The target was an exosome complex component N-terminal domain-containing protein from Panagrolaimidae: MPRSAKKSTKEKKKTCIPGDRLFNSSDGYRSGFGTYEERGSIIASLHGYVCVKETGSGGDGKENEKIVEIQQSEEGKKYITPVVGTIATARVVSITQRLAKCSIFCVEDSVLPCEFSATLRKEDMKDADYSKIIVWEYVKPGDIILARILGVGDIQTAYILSIAEDELGVVSALGENGERLVRHTLTSVKSPISDYQELRKVAQIPILNK

The starting design was a 71-residue minibinder: SREEEKEALKRRVARLVRRQSSILLKYFERELANETSEKEREQLRRLIAAIKETAEEEYEEGMKAVEEEFS

A model of the two together, with the target as the first chain:
């Protein structure tokens, strides 16, 4: 049982197709837009992202329920999936000598219902001679970065990101010492408590970085 | 006009500072809500406070820098 009431804020949103069984209504779920209830199950009627909306009170009143909805881009709503050309916010999951694997959790100002896999390639970390880039001087696992979405990879590949623009890069770093580090200079992040620092490609704010 | 350019730059700087802090706060406040270790919770609270303080400092510094650029 992957979900529990004790983890109500830790929902992982998934894609679905019409006919998918999503939840049991006996567990406090009710059908909303894009779903219907059949024989005690909440069934998807649209292709899209499964979203659960909790109503008002601690989720235990008959009028306060978990409403299951399917989100699509058509509804004049926030972005459901990452959009090429826009600015994403992502967490760096792992790095190699050639790339960083990332997870997109926000596009522009909208937190996504689901996180999406992405790749930040070495050549997309700097707008110049990238052959001499050392990946871990730019980003490290646990970092939060701002990046532009350049495209969608092959069928089995993730979105492609770039931090080459000056205003893109690290906005919060996980230090080797286990501390969360904040912006310090154009090329460094610093402990909020001590003088400890590490190198990163920091997302710049133009007037402040002159 | 010159005054319009100054106000536009102020808005751009404010948007950049507030966007970064807003996204980080949403992320780490969710982490705090899910964390059960009191030691880790205190570290997250300090981090959240530092993010807010940095955002305020960057906002003020940014507004001052724009005024100086157009003075």
């Amino acid at each position: 049982m992957p979900r529990s009431a004790k983890k109500s804020t830790k929902e992982k949103k998934k894609t679905c197709i019409p006919g998918d069984r999503l939840f049991n209504s006996s567990d406090g779920y009710r059908s909303g837009f894009g779903t219907y209830e059949e024989r005690g199950s909440i069934i998807a009627s649209l292709h899209g992202y499964v979203c659960v909306k909790e109503t008002g009170s601690g989720g235990d009143g008959k009028e306060n329920e978990k409403i299951v909805e399917i989100q699509q881009s058509e509804e004049g709503k926030k972005y459901i999936t990452p959009v090429v050309g826009t600015i994403a916010t992502a967490r760096v999951v792992s790095i190699t000598q050639r790339l960083a694997k990332c997870s997109i959790f926000c596009v522009e100002d909208s937190v996504l219902p689901c996180e999406f896999s992405a790749t930040l390639r070495k050549e997309d970390m700097k707008d110049a001679d990238y052959s001499k880039i050392i990946v871990w001087e730019y980003v490290k696992p646990g970092d939060i970065i701002l990046a532009r979405i350049l495209g969608v990879g092959d069928i089995q590949t993730a979105y492609i990101l770039s931090i080459a623009e000056d205003e893109l890069g690290v906005v919060s770093a996980l230090g080797e010492n286990g501390e969360r580090l904040v912006r310090h200079t154009l090329t460094s992040v610093k402990s909020p408590i001590s003088d400890y620092q590490e190198l990163r490609k920091v997302a710049q704010i133009p007037i402040l970085n002159k | 006009s010159r005054e319009e350019e100054k106000e536009a730059l102020k808005r751009r700087v404010a948007r950049l500072v507030r966007r970064q802090s807003s996204i980080l706060l949403k992320y780490f406040e969710r982490e705090l809500a899910n964390e059960t270790s009191e030691k880790e919770r205190e570290q997250l609270r300090r981090l959240i406070a530092a993010i807010k303080e940095t955002a305020e400092e960057e906002y003020e510094e940014g507004m001052k820098a724009v005024e100086e650029e157009f003075s």

The binder's two helices lay against target strands and loops bearing nonpolar residues (F105, I144, L146, V171 and I205 to L208) and charged ones (E108, E115, E167, R180 and R183). All structures and effects described here were computed, and none was confirmed by experiment. Each variant was built on the working design, meaning the most favored sequence up to that point, and its edits were discarded unless stated otherwise. Below, residues belong to the binder unless labelled as the target's.

The first variant combined R2L, Q20K, R30K and E31K in helix 1. Q20 had touched target L146 and V171 and hydrogen-bonded to target R183, R30 had paired with target E115, and the other two had lacked steady partners. Predicted affinity was lower. K20 put a positive charge beside target R183 and K30 lost the salt bridge, either of which may have contributed.

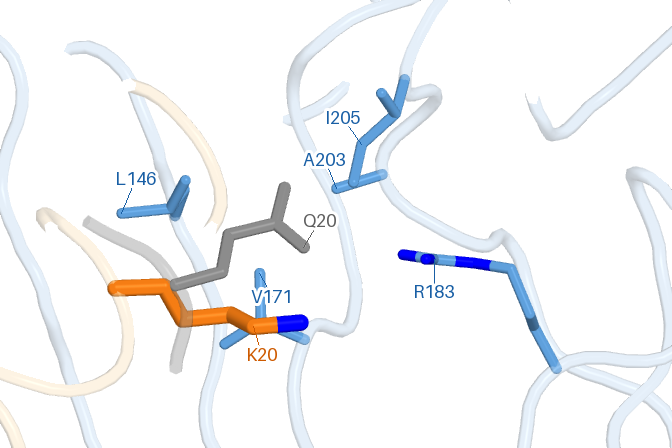
Q20K is shown with target L146, V171 and R183, with the old side chain gray, the new one orange and target residues blue. Dashes in these pictures mark polar contacts in a single prediction; some don't hold up in repeat predictions, and the text doesn't count them.

E57D shortened a helix 2 residue that had no regular contact with the target. The edit was predicted to be tolerated. D57 likewise stayed outside the interface.

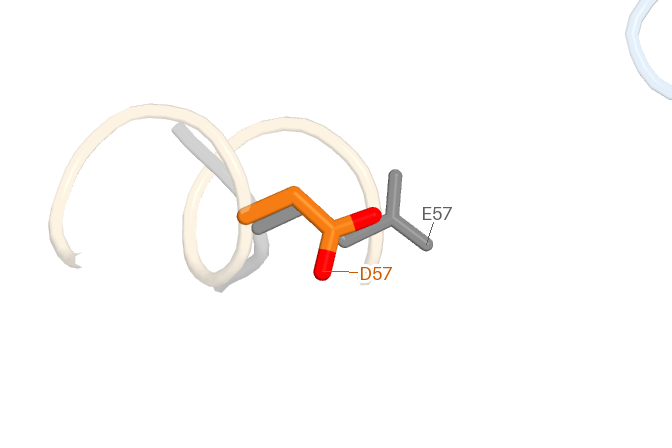
E57D is shown, with no target residue near enough to draw.

G62M added a side chain where helix 2 had grazed target I207 and L208. The calculation disfavored it. Methionine reached target I205 and I207, but the binder moved and R12 lost its salt bridge to target E167, suggesting that the bulk could not be accommodated in place.

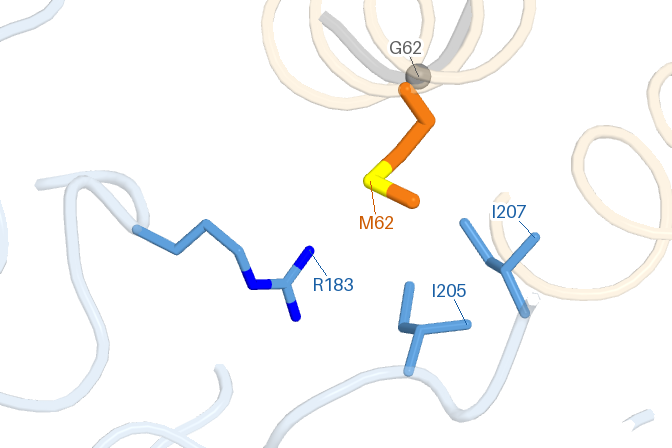
G62M is shown near target R183, I205 and I207, with the old binder overlaid on the new pose.

L16I altered a helix 1 residue resting on target P206. Predicted affinity was essentially unchanged. Isoleucine kept the contact, so either nonpolar isomer seemed to fit.

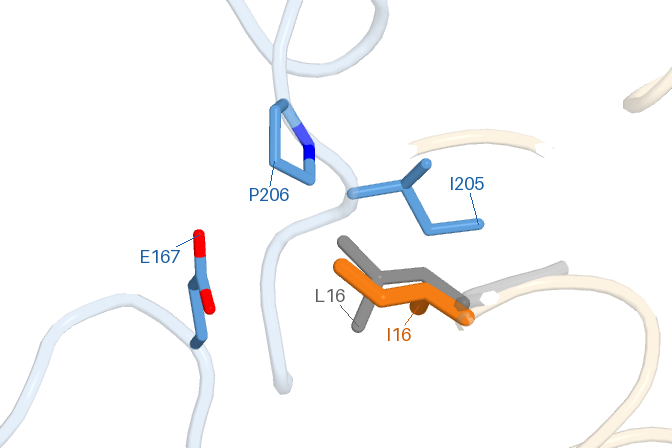
L16I is shown with target E167, I205 and P206.

R12K, L24H, F28Y and R30N came together. The arginines had paired with target E167 and E115, respectively, L24 had lain against target I144, V171 and S172, and F28 against target R180. The set was predicted to be tolerated. K12 kept its salt bridge, N30 did not, and H24 retained only target V171. A new hydrogen bond from Y28 to target S172 may have offset the losses.

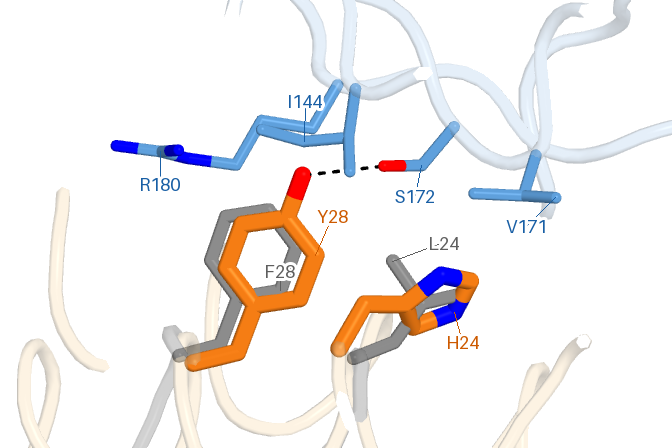
L24H and F28Y are shown with target I144, V171, S172 and R180.

E58Q and E61K replaced two helix 2 acids, the first paired with target R183 and the second touching target L208. The calculation showed no clear preference. Q58 traded the salt bridge for contact with target L208 as the binder shifted, implying that glutamate's ion pair was replaceable.

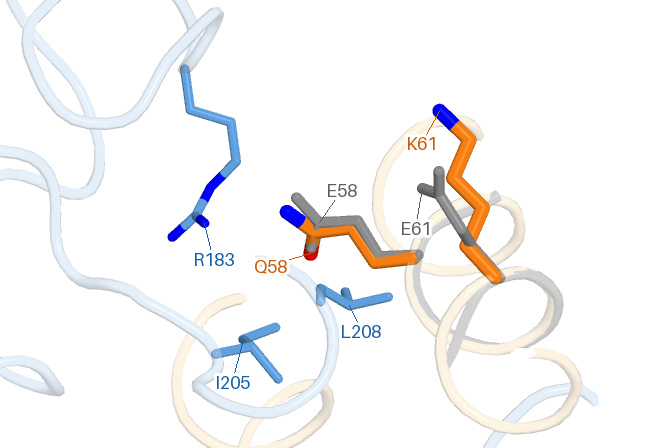
E58Q and E61K are shown near target R183 and L208, with the old binder overlaid on the new pose.

K10R changed a helix 1 residue without a steady target partner. It was expected neither to help nor to hurt. Arginine preserved the charge and also found no partner.

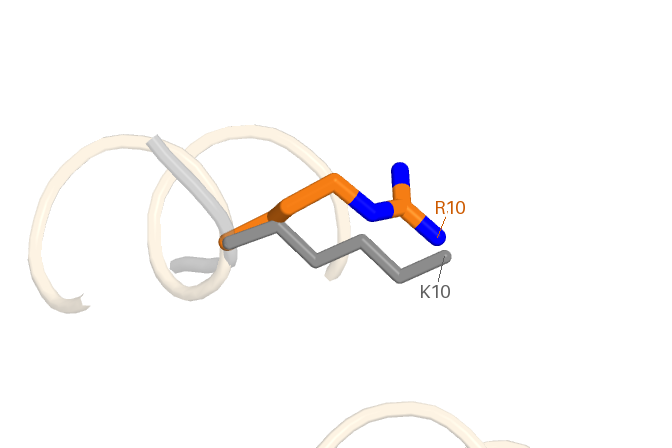
K10R is shown with the old binder overlaid on the new pose and no target residue nearby.

E58D shortened the acid paired with target R183. This variant was predicted to bind far more tightly and became the working design. D58 kept the salt bridge and also met target L208, while Q20 moved its hydrogen bond from target R183 to the backbone of target A203. Since the charge was unchanged, the shorter side chain probably allowed a better fit.

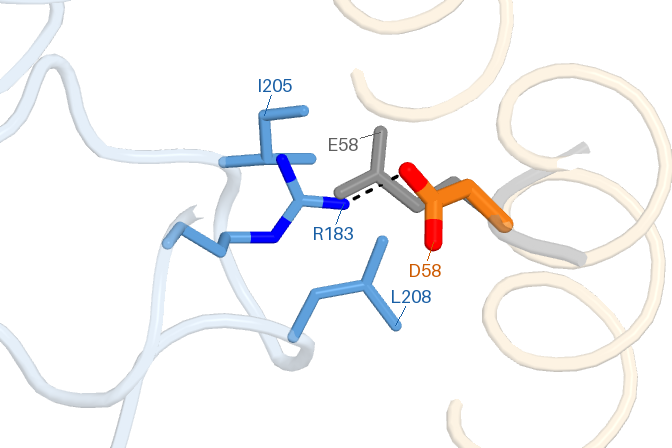
E58D is shown with target R183, I205 and L208.

Next came L9N, V17I, F28Y and E61S. L9 had skimmed target P206, and the others had rested on target I205, R180 and L208, respectively. Predicted affinity was much lower. I17 kept its contact and Y28 hydrogen-bonded to target S172, but N9 and S61 had no steady partners and the binder moved. A looser hold on the target's nonpolar loop was a possible cause.

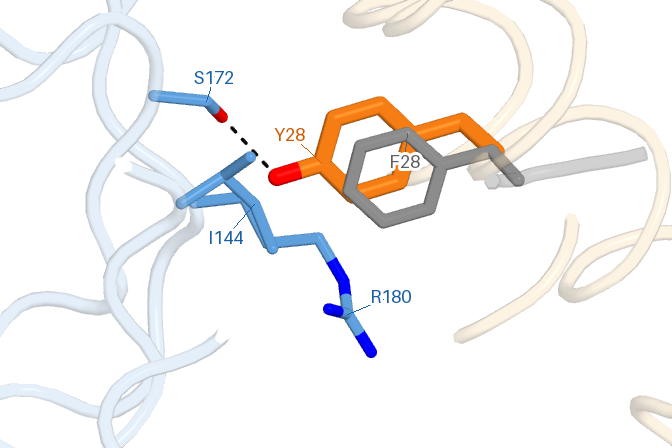
F28Y is shown with target I144, S172 and R180.

F28K, on its own, replaced the ring lying against target R180. It was predicted to be severely damaging. Lysine put its positive charge near that arginine, the pose changed and L24 lost target I144. Repulsion and the loss of aromatic packing probably both mattered.

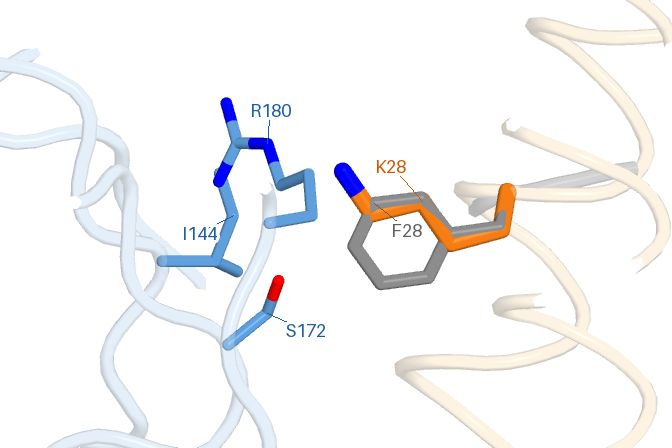
F28K is shown near target I144, S172 and R180, with the old binder overlaid on the new pose.

R12E and D58E altered the residues paired with target E167 and R183, which had also touched target P206 and L208, respectively. The calculation strongly disfavored the pair. E12 faced a like charge, and E58 kept its salt bridge but lost target L208. Undoing E58D might alone have explained the result, leaving the cost of the charge reversal uncertain.

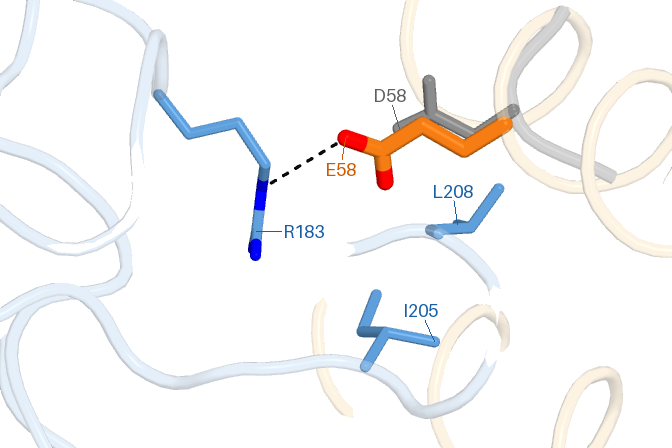
D58E is shown with target R183, I205 and L208.

I23P was combined with E61Q. I23 had contacted target T89 and L146, and E61 target L208. Predicted affinity was higher, and both edits were carried forward. P23 sat against target T89 and C106, while Q61 only brushed its former partner. In a shifted pose, R18 hydrogen-bonded to the backbone of target H47 and I70. Proline often bends a helix and may have encouraged this arrangement, although neither edit was tested alone.

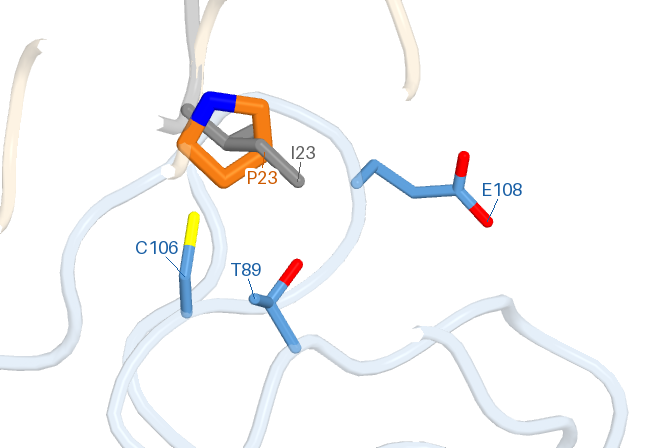
I23P is shown near target T89, C106 and E108, with the old binder overlaid on the new pose.

Another variant carried R18L, L24F, R30K and A55D. Besides its backbone bonds, R18 had paired with target D109. L24 had covered target I144, V171 and S172, while R30 and A55 had grazed target V111 and S45. These edits were expected to hurt considerably. F24 reached target T89 and F105, but L18 kept only target Q72, so the loss of arginine's polar bonds may have outweighed any added packing.

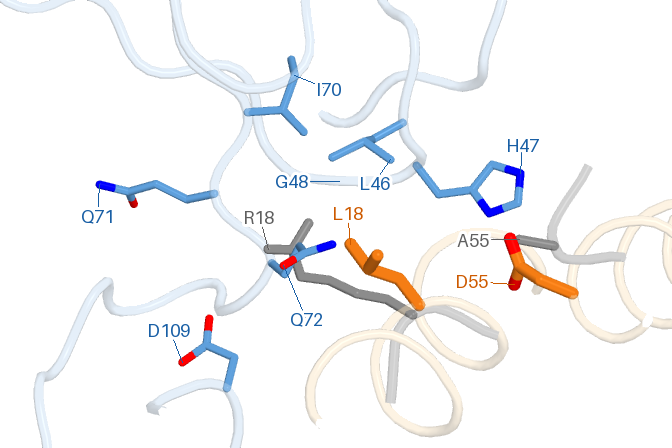
R18L and A55D are shown with target H47, I70, Q72 and D109.

R18K changed the same arginine, together with S37D at a loop position outside the interface. The variant was predicted to bind more weakly. Neither new residue engaged the target steadily, suggesting that positive charge alone could not replace arginine's several hydrogen-bond donors.

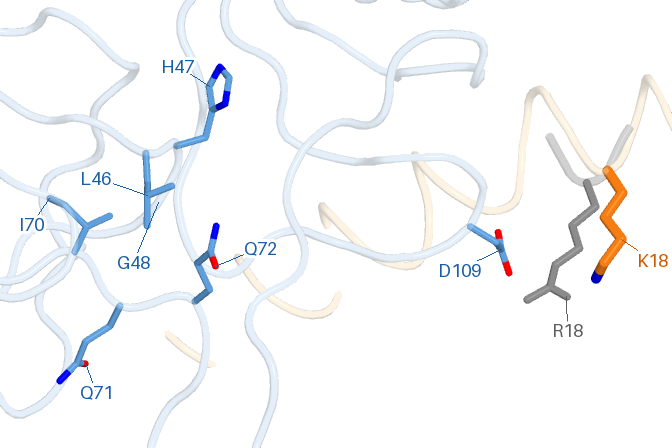
R18K is shown with target H47, I70 and D109.

L24R, L25P, L47F and G62K spanned both helices. L24 had occupied the patch around target V171, L25 had met target F33 and L46, L47 had touched target R180, and G62 had lain near target I207. The combination was heavily disfavored by the calculation. F47 and K62 gained contacts, but R24 and P25 largely disengaged as the binder moved. A charge at a nonpolar patch, a second helical proline and bulk at position 62 were all plausible causes.

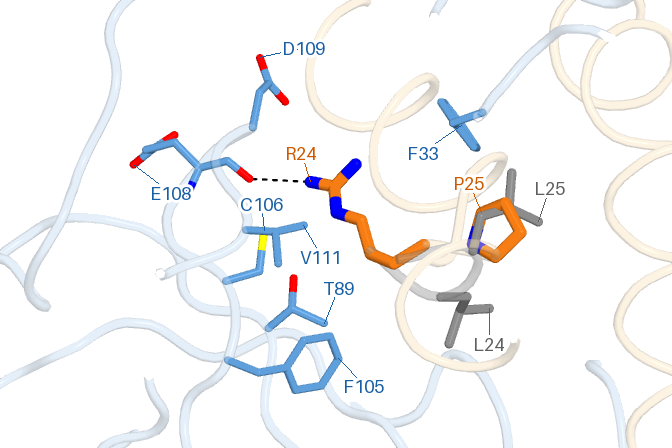
L24R and L25P are shown with target F33, T89 and F105.

R19A, L47Q, G62I and V66I followed. R19 had lain along target I87 and L146 and paired with target E167; L47 had touched target R180, and G62 and V66 had skimmed target I207. Much weaker binding was predicted. A19 lost nearly all of arginine's contacts, and I62 pressed against target I205, I207 and L208 in an altered pose. Either change could have been responsible.

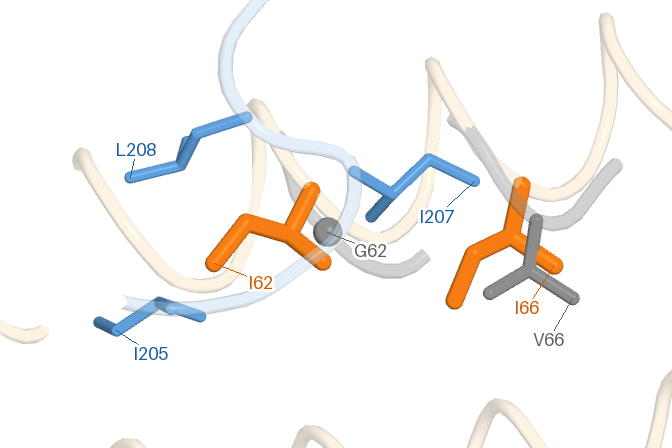
G62I and V66I are shown with target I205, I207 and L208.

F28Y was then combined with Q43D, L47A and T54I in helix 2. F28 had contacted target I144 and R180, L47 had also met target R180, and the other two had lacked steady partners. The set was predicted to be advantageous and entered the working design. Y28 added a hydrogen bond to target S172, A47 stayed against target R180, and I54 reached target V182. D43 engaged both the side chain and backbone of target R180, despite the nearby negative charge of target E179. Fuller enclosure of that arginine may have helped, but no edit was isolated.

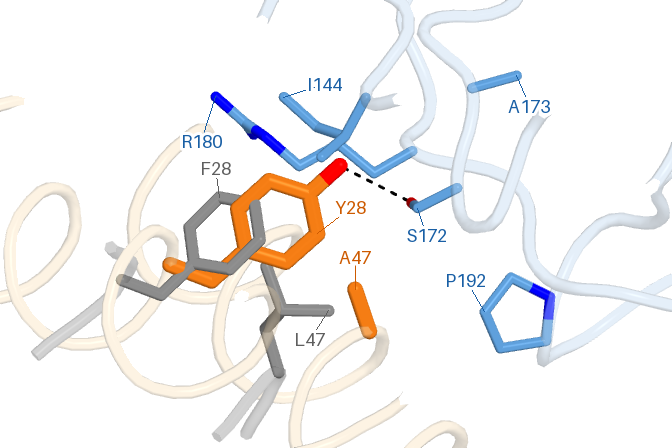
F28Y and L47A are shown with target I144, S172, R180 and P192.

D43S removed the acid lying between target E179 and R180. Predicted affinity was about the same, and D43 was retained. Serine kept only the backbone hydrogen bond to target R180, so lost attraction and relieved repulsion may have cancelled.

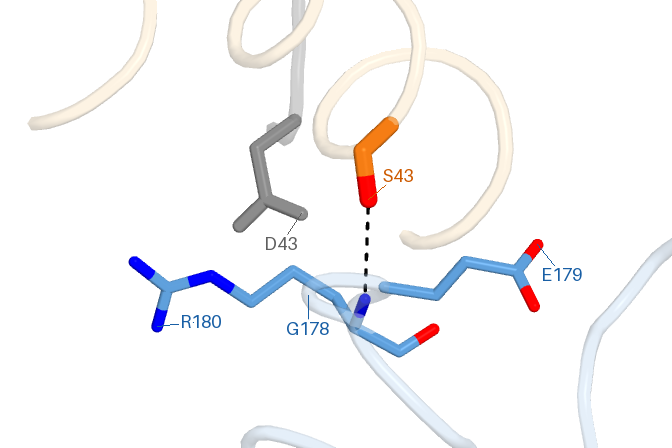
D43S is shown with target G178, E179 and R180.

The best design overall carried I23P, F28Y, Q43D, L47A, T54I, E58D and E61Q. It had a confidently modelled interface and was predicted to bind far more tightly than the starting design: SREEEKEALKRRVARLVRRQSSPLLKYYERELANETSEKEREDLRRAIAAIKEIAEEDYEQGMKAVEEEFS

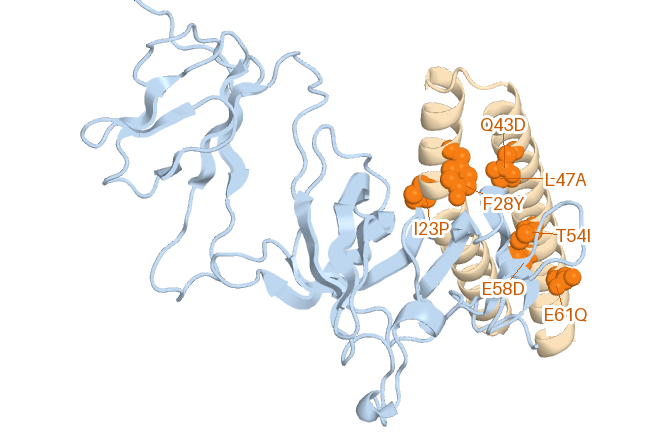
The final complex is shown with the target pale blue, the binder pale orange and side chains that differ from the start as orange spheres.

On helix 1, the predictions favored nonpolar contacts supported by polar ones: leucine or isoleucine at 16, L24 against target I144 and V171, Y27 against target F105, and neutral Q20 bonded to the target backbone. Positive side chains at 12 and 19 complemented target E167, and an aromatic ring at 28 suited target R180. P23 was favored jointly with E61Q. Arginine at 18 appeared useful in one pose, although it was not among the final contacts.

On helix 2, the clearest predicted gain came from a short acid at 58, facing target R183. A polar residue at 43, alanine at 47 and isoleucine at 54 were favored around target R180 and V182, as a group with Y28. The calculation disfavored lysine at 28 and every variant that enlarged G62. On the weaker evidence of combined edits, it also argued against lysine at 20, an acid at 12, alanine at 19, arginine at 24 and proline at 25.